Engineer: The target is an endonuclease domain-containing protein from Pseudomonadota.

Target sequence: MAAPRRARAKRMRREPTEAEKLFWWEIRDRRLEGHKFKRQYLVAGYIADFVCLERKLIIELDGGQHSETTEYDAKRSADLQVHGFRVLRIWNAEIFKNMEGVIDAVLAELGSSSPSPSP

Starting nanobody, numbered sequentially along the chain: QVQLQESGGGLVQAGGSLRLSCAASGGTVSDYLMGWFRQAPGKEREFVAASATDDDFTYYADSVRGRFTISRDNAKNTVYLEMNSLKPEDTAVYYCAALRNKSMRLFQKGKIDFWGQGTQVTVSS

The predicted pose of the binder on its target:
Amino acid sequence: MAAPRRARAKRMRREPTEAEKLFWWEIRDRRLEGHKFKRQYLVAGYIADFVCLERKLIIELDGGQHSETTEYDAKRSADLQVHGFRVLRIWNAEIFKNMEGVIDAVLAELGSSSPSPSP
Amino acid sequence: QVQLQESGGGLVQAGGSLRLSCAASGGTVSDYLMGWFRQAPGKEREFVAASATDDDFTYYADSVRGRFTISRDNAKNTVYLEMNSLKPEDTAVYYCAALRNKSMRLFQKGKIDFWGQGTQVTVSS
């Protein structure tokens, strides 16, 4: 550890949550039907957890933390919508308990036809 | 074809530690999502831990997080499971697993390309 508290802060920013690790693993490197996602990417002045720029889809993982106001969230959504982005919010619990359903929801938002029958 | 050979199982007292090894042949562990499952008597086989070289990826079942550590030695083509603070409920046959397409959702479902034969771990109280 080169520096006390600053090194810990950098480690926290570089170490995703367990839910982020699992979700990124599933979608990275075009693993999700060839779609390219970026993580922690600046879009219209906001940091998106994950974004597919080609399809203008932002995916946000929510652990129940409420660090922003409802007004901030509304403005953020409106600003992103003005730039053509849709935002899909996913609870961390769904990542851990129902990844198949999460993937199905993401694919539906990307404009892919749902495979029939999809559990 | 990949062949997986587990070792390191045995009898240990509660609170103790044990290290399992999984030696691979016929393939390179860094090309696969590697991991461990276990099956206790009367229960279904369940996911324990997974590791891949990409991004130093590791992931653990909630029941073992903080107590078990998965690691690998690519030079020896071997994957390890270090088990600490063992409890009687950790008693099971432990299986090494390899999945080529590296999907965690398939891995967690037990959709595995290659399985080892299993090694028994017994934790006495």

Analyst: All structures and mutation effects here are inferred from computed predictions, not measured.

Engineer: The binder's Arg105 makes a salt bridge and a backbone hydrogen bond with the target's Glu26, and lies against Met99 and Glu100. If I introduce R105M, does predicted binding go down?

Analyst: No, it goes up, and R105M is carried forward. Methionine gives up the salt bridge but keeps the backbone bond and the packing against Met99 and Glu100. A long nonpolar side chain probably suits the surface around Met99.

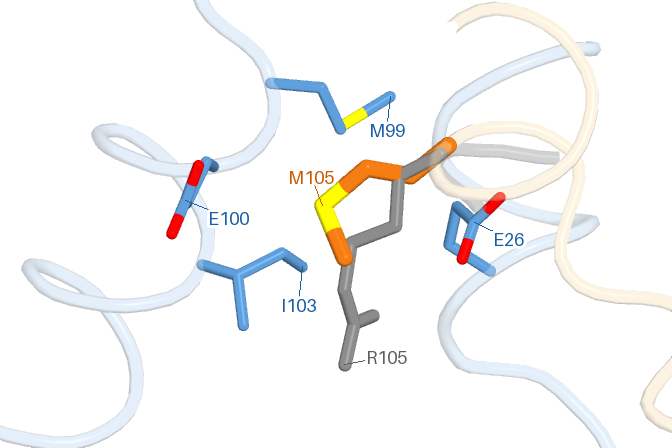
R105M, with the old side chain in gray, the new one in orange, and target residues Glu26, Met99, Glu100 and Ile103 in blue. Here and below, any dashes link polar atoms that lie close in one sampled model; a bond that most other predictions lack is treated as absent in the text.

Engineer: Rate M105N, which replaces that methionine beside the target's Glu26, Met99 and Glu100: helps, hurts, or neutral?

Analyst: It hurts predicted binding, so Met105 stays. Asparagine retains the backbone bond and touches Met99, but loses Glu100. It may be too short and polar to cover this patch.

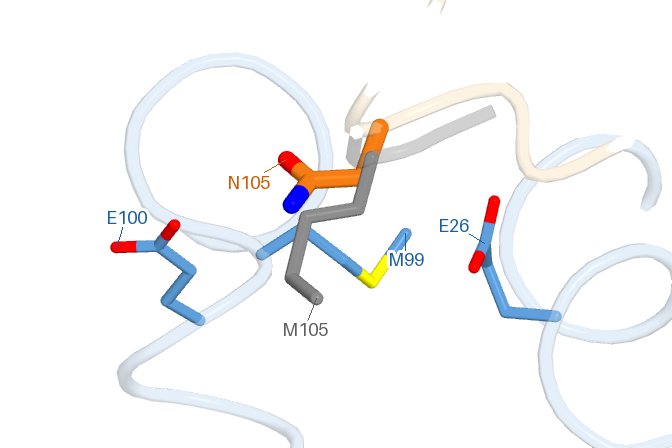
M105N beside target residues Glu26, Met99 and Glu100.

Engineer: The binder's Phe57 rests against the target's Lys21 and Trp25. Claim: the F57M variant binds better than the best design so far. Agree or disagree?

Analyst: Disagree; it is predicted to bind far worse, with no reliable placement on the target. Flexible methionine may be a poor substitute for a flat ring against Trp25.

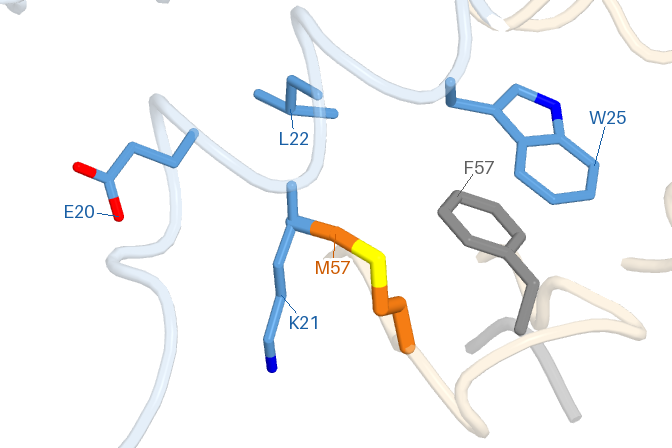
F57M with target residues Glu20, Lys21, Leu22 and Trp25.

Engineer: The binder's Asp54 also touches the target's Trp25. Explain what D54N does to binding.

Analyst: It severely impairs predicted binding and leaves the pose uncertain. Asparagine is similar in size but neutral, so charge may matter here. The target's Arg28 and Arg31 are nearby, and both pair with Asp54 in the starting design.

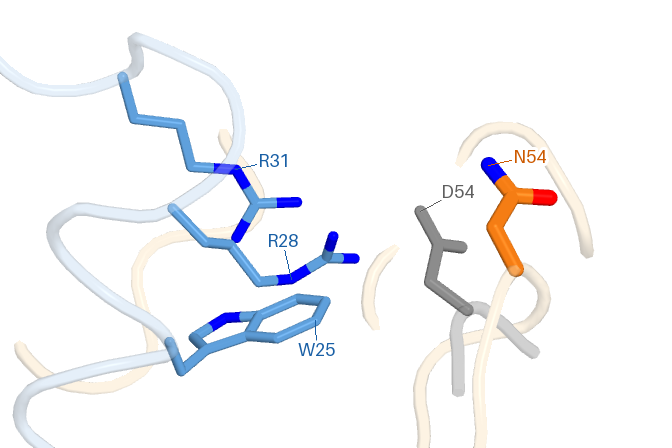
D54N near target residues Trp25, Arg28 and Arg31.

Engineer: D54A with F57R changes both of those contacts with the target's Trp25. Should the pair be avoided?

Analyst: Yes, predicted binding drops steeply, and no dependable complex emerges. The variant removes an acid and a ring while adding positive charge near the target's Lys21. Either mutation could be responsible.

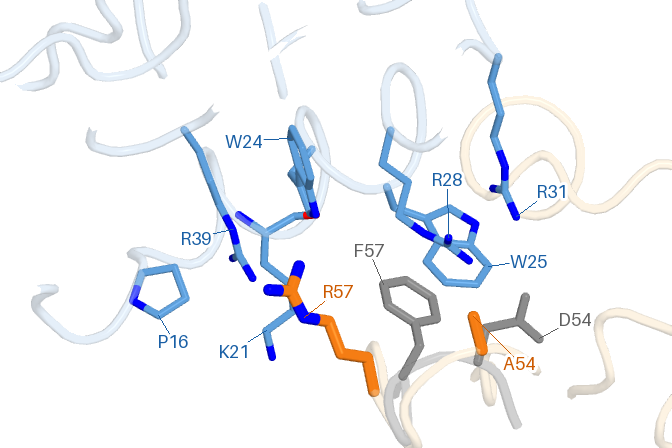
D54A and F57R overlaid on the earlier design's pose, near target residues Lys21, Trp25, Arg28 and Arg31.

Engineer: The binder's Thr58 grazes the target's Lys21, and its Lys109 forms a salt bridge with the target's Glu100. If I introduce T58S and K109R, does binding go down?

Analyst: Yes, it is predicted to drop sharply, with no clear binding arrangement. Both mutations are conservative, and the contacts don't explain so large a loss.

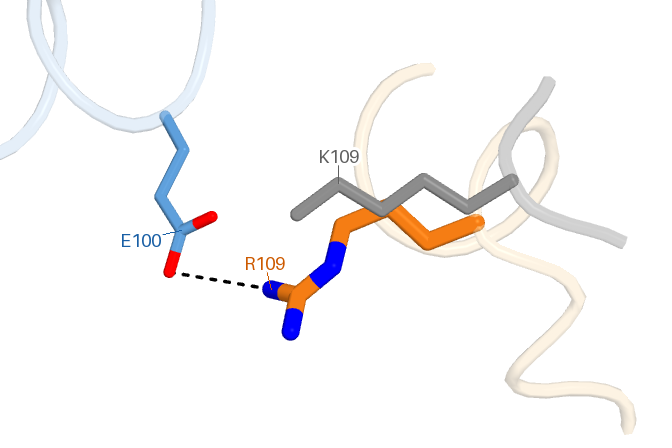
K109R beside the target's Glu100.

Engineer: Rate F57Q, replacing the binder's ring against the target's Lys21 and Trp25: helps, hurts, or neutral?

Analyst: It hurts predicted binding badly, and the binder cannot be placed reliably. With both polar glutamine and nonpolar methionine falling short, the ring's shape seems important.

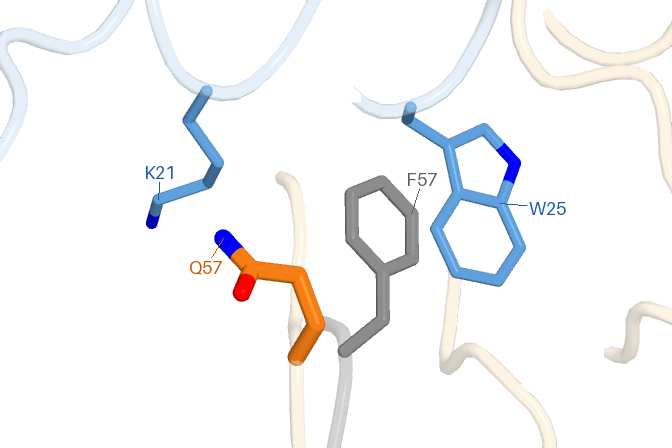
F57Q overlaid on the earlier design's pose, with target residues Lys21 and Trp25.

Engineer: The binder's Leu33 brushes the target's Trp25, while its Asp55 makes a salt bridge to the target's Arg28. Claim: L33F with D55I beats the best design so far. Agree or disagree?

Analyst: Disagree; modelled binding is much worse, and the pose is unresolved. Isoleucine cannot form that salt bridge, and phenylalanine might crowd Trp25, but their effects can't be separated.

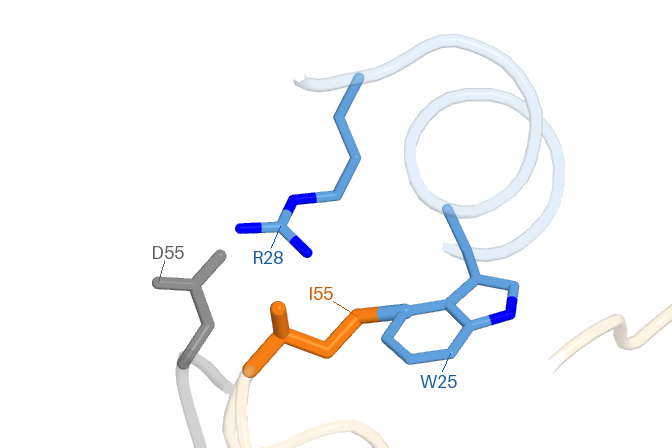
D55I near target residues Trp25 and Arg28.

Engineer: The binder's Ser103 hydrogen-bonds to the target's Glu26. Explain what S103G does.

Analyst: It greatly impairs predicted binding, leaving no trustworthy pose. Glycine has no hydroxyl to offer Glu26, and it may also loosen the CDR3 loop.

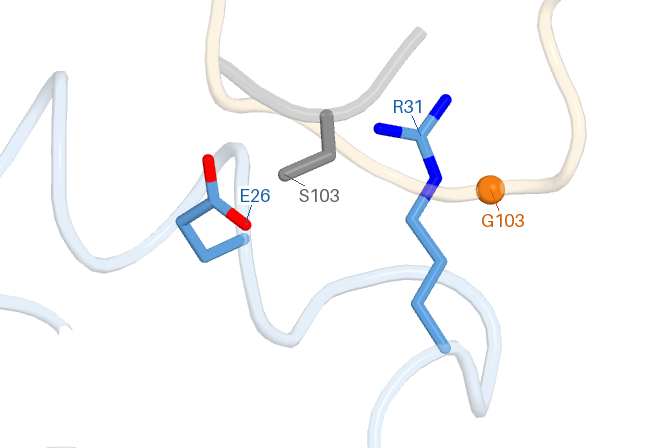
S103G overlaid on the earlier design's pose, with target residues Glu26 and Arg31.

Engineer: F57V replaces the ring on the target's Lys21 and Trp25, and M105V replaces the methionine on its Met99 and Glu100. Should this combination be avoided?

Analyst: Yes, expected binding falls a long way, and the binder's position becomes uncertain. Short, branched valine may cover neither patch, though the loss can't be assigned to one site.

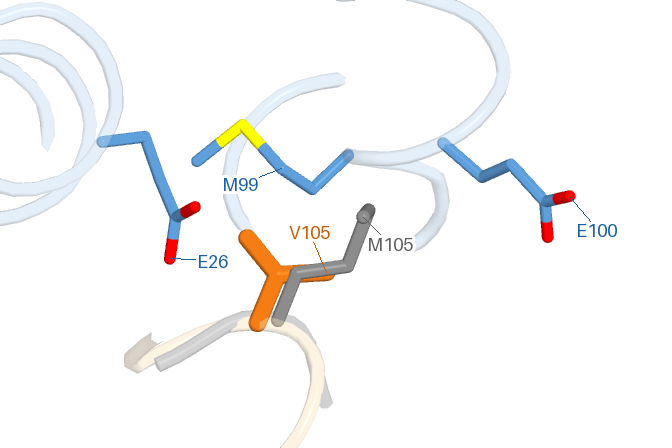
M105V overlaid on the earlier design's pose, with target residues Glu26, Met99 and Glu100.

Engineer: The binder's Asn101 has no consistent contact with the target. If I introduce N101D, does binding go down?

Analyst: No, it is predicted to go up, so N101D joins R105M. Asp101 gains a salt bridge and a backbone hydrogen bond with the target's Arg31. These apparently outweigh the loss of the salt bridge between the binder's Asp55 and the target's Arg28.

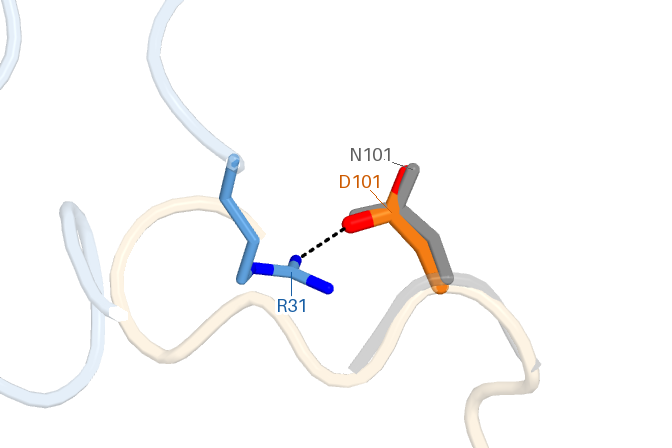
N101D beside the target's Arg31.

Engineer: Rate S103P, at the serine that bonds to the target's Glu26: helps, hurts, or neutral?

Analyst: It hurts predicted binding severely, with no convincing complex. Proline cannot donate a hydrogen bond, and its ring may distort the loop.

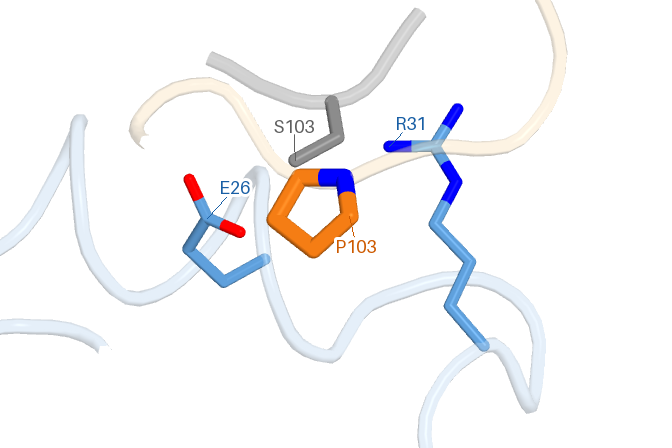
S103P with target residues Glu26 and Arg31.

Engineer: The binder's Asp54 touches the target's Trp25, and its Tyr59 lies against the target's Glu18 and Leu22. Claim: D54E with Y59W binds better than the best design so far. Agree or disagree?

Analyst: Agree, it is predicted to bind better, and both mutations are kept. Glu54 preserves the charge and the Trp25 contact. Trp59 still covers Glu18 and Leu22 and also reaches the target's Arg14, Lys21 and Phe96, although the binder's Arg65 loses its packing and salt bridge with Glu18. The larger ring plausibly helps, but neither mutation is tested alone.

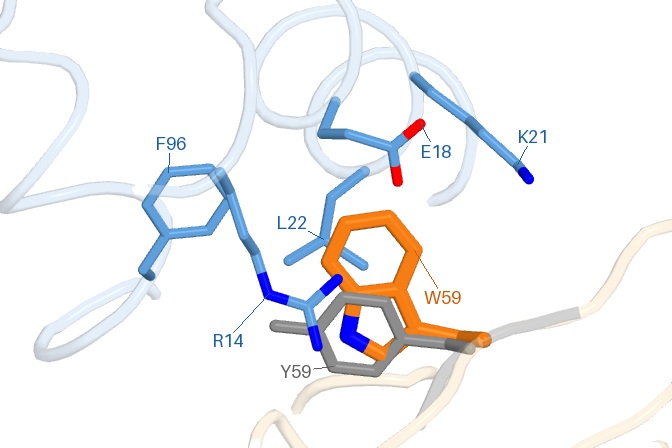
Y59W among target residues Arg14, Glu18, Lys21, Leu22 and Phe96.

Engineer: The binder's Thr58 now has a backbone hydrogen bond with the target's Lys21, and its Ser103 still bonds to the target's Glu26. Explain what T58I with S103T does.

Analyst: It impairs predicted binding, so neither is kept. Ile58 retains the backbone bond, while Thr103 bonds to the target's Arg31 instead of Glu26. That switch may be the cost, though Ile58 could contribute.

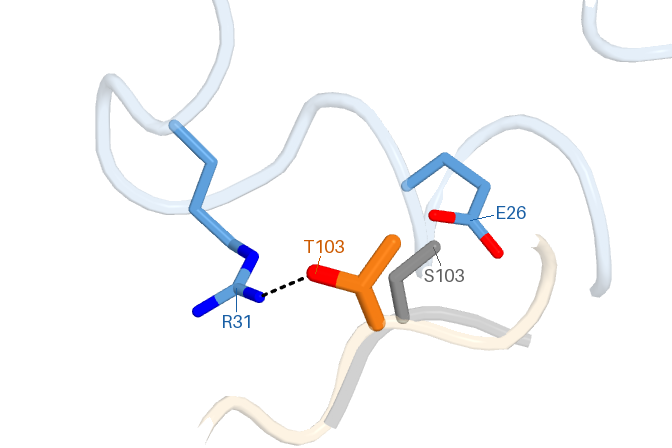
S103T with target residues Glu26 and Arg31.

Engineer: The binder's Lys102 makes a backbone hydrogen bond with the target's Trp25. Should K102Y be avoided?

Analyst: Yes, predicted binding drops heavily, and no pose is credible. A backbone contact alone doesn't explain this; perhaps the loop cannot accommodate the bulky ring.

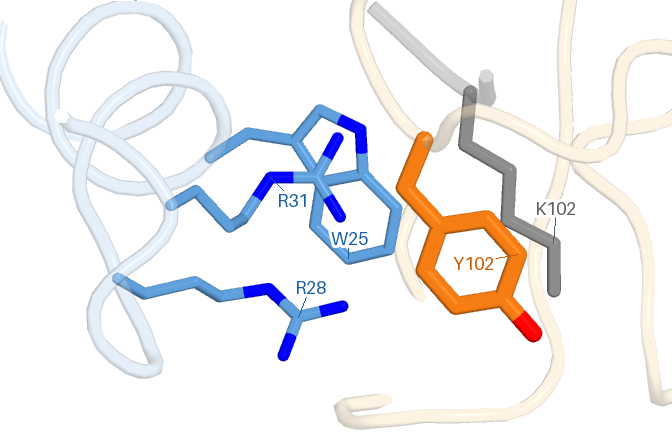
K102Y near target residues Trp25, Arg28 and Arg31.

Engineer: Which design is best overall?

Analyst: The one carrying D54E, Y59W, N101D and R105M. It is predicted to bind far better than the start, with moderate confidence in its modelled interface.

Final sequence: QVQLQESGGGLVQAGGSLRLSCAASGGTVSDYLMGWFRQAPGKEREFVAASATEDDFTWYADSVRGRFTISRDNAKNTVYLEMNSLKPEDTAVYYCAALRDKSMMLFQKGKIDFWGQGTQVTVSS

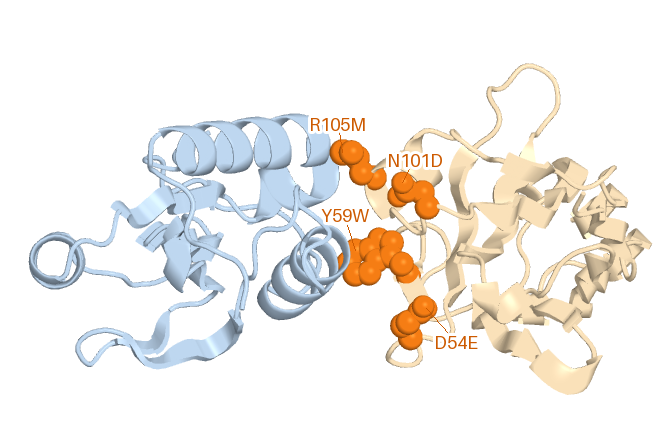
The final complex, with the target in pale blue, the binder in pale orange, and side chains that differ from the start as orange spheres.

Engineer: What does this target want from a binder?

Analyst: The predictions favor aromatic and nonpolar side chains over the target helix bearing Lys21, Leu22 and Trp25. The binder supplies Ala52, Phe57 and Trp59 from CDR2, and Met104 from CDR3. They also favor an acid at binder position 54, aspartate at 101 facing the target's Arg31, and methionine at 105 against its Met99 and Glu100.

The target's Glu26 is held by the binder's Ser103 and by backbone bonds from positions 104 and 105. The binder's Asp62 and Lys109 add salt bridges to the target's Arg14 and Glu100, respectively, though their individual value is untested.

The predictions argue against removing the binder's ring at 57, neutralizing 54, replacing Ser103, or putting asparagine at 105 or tyrosine at 102.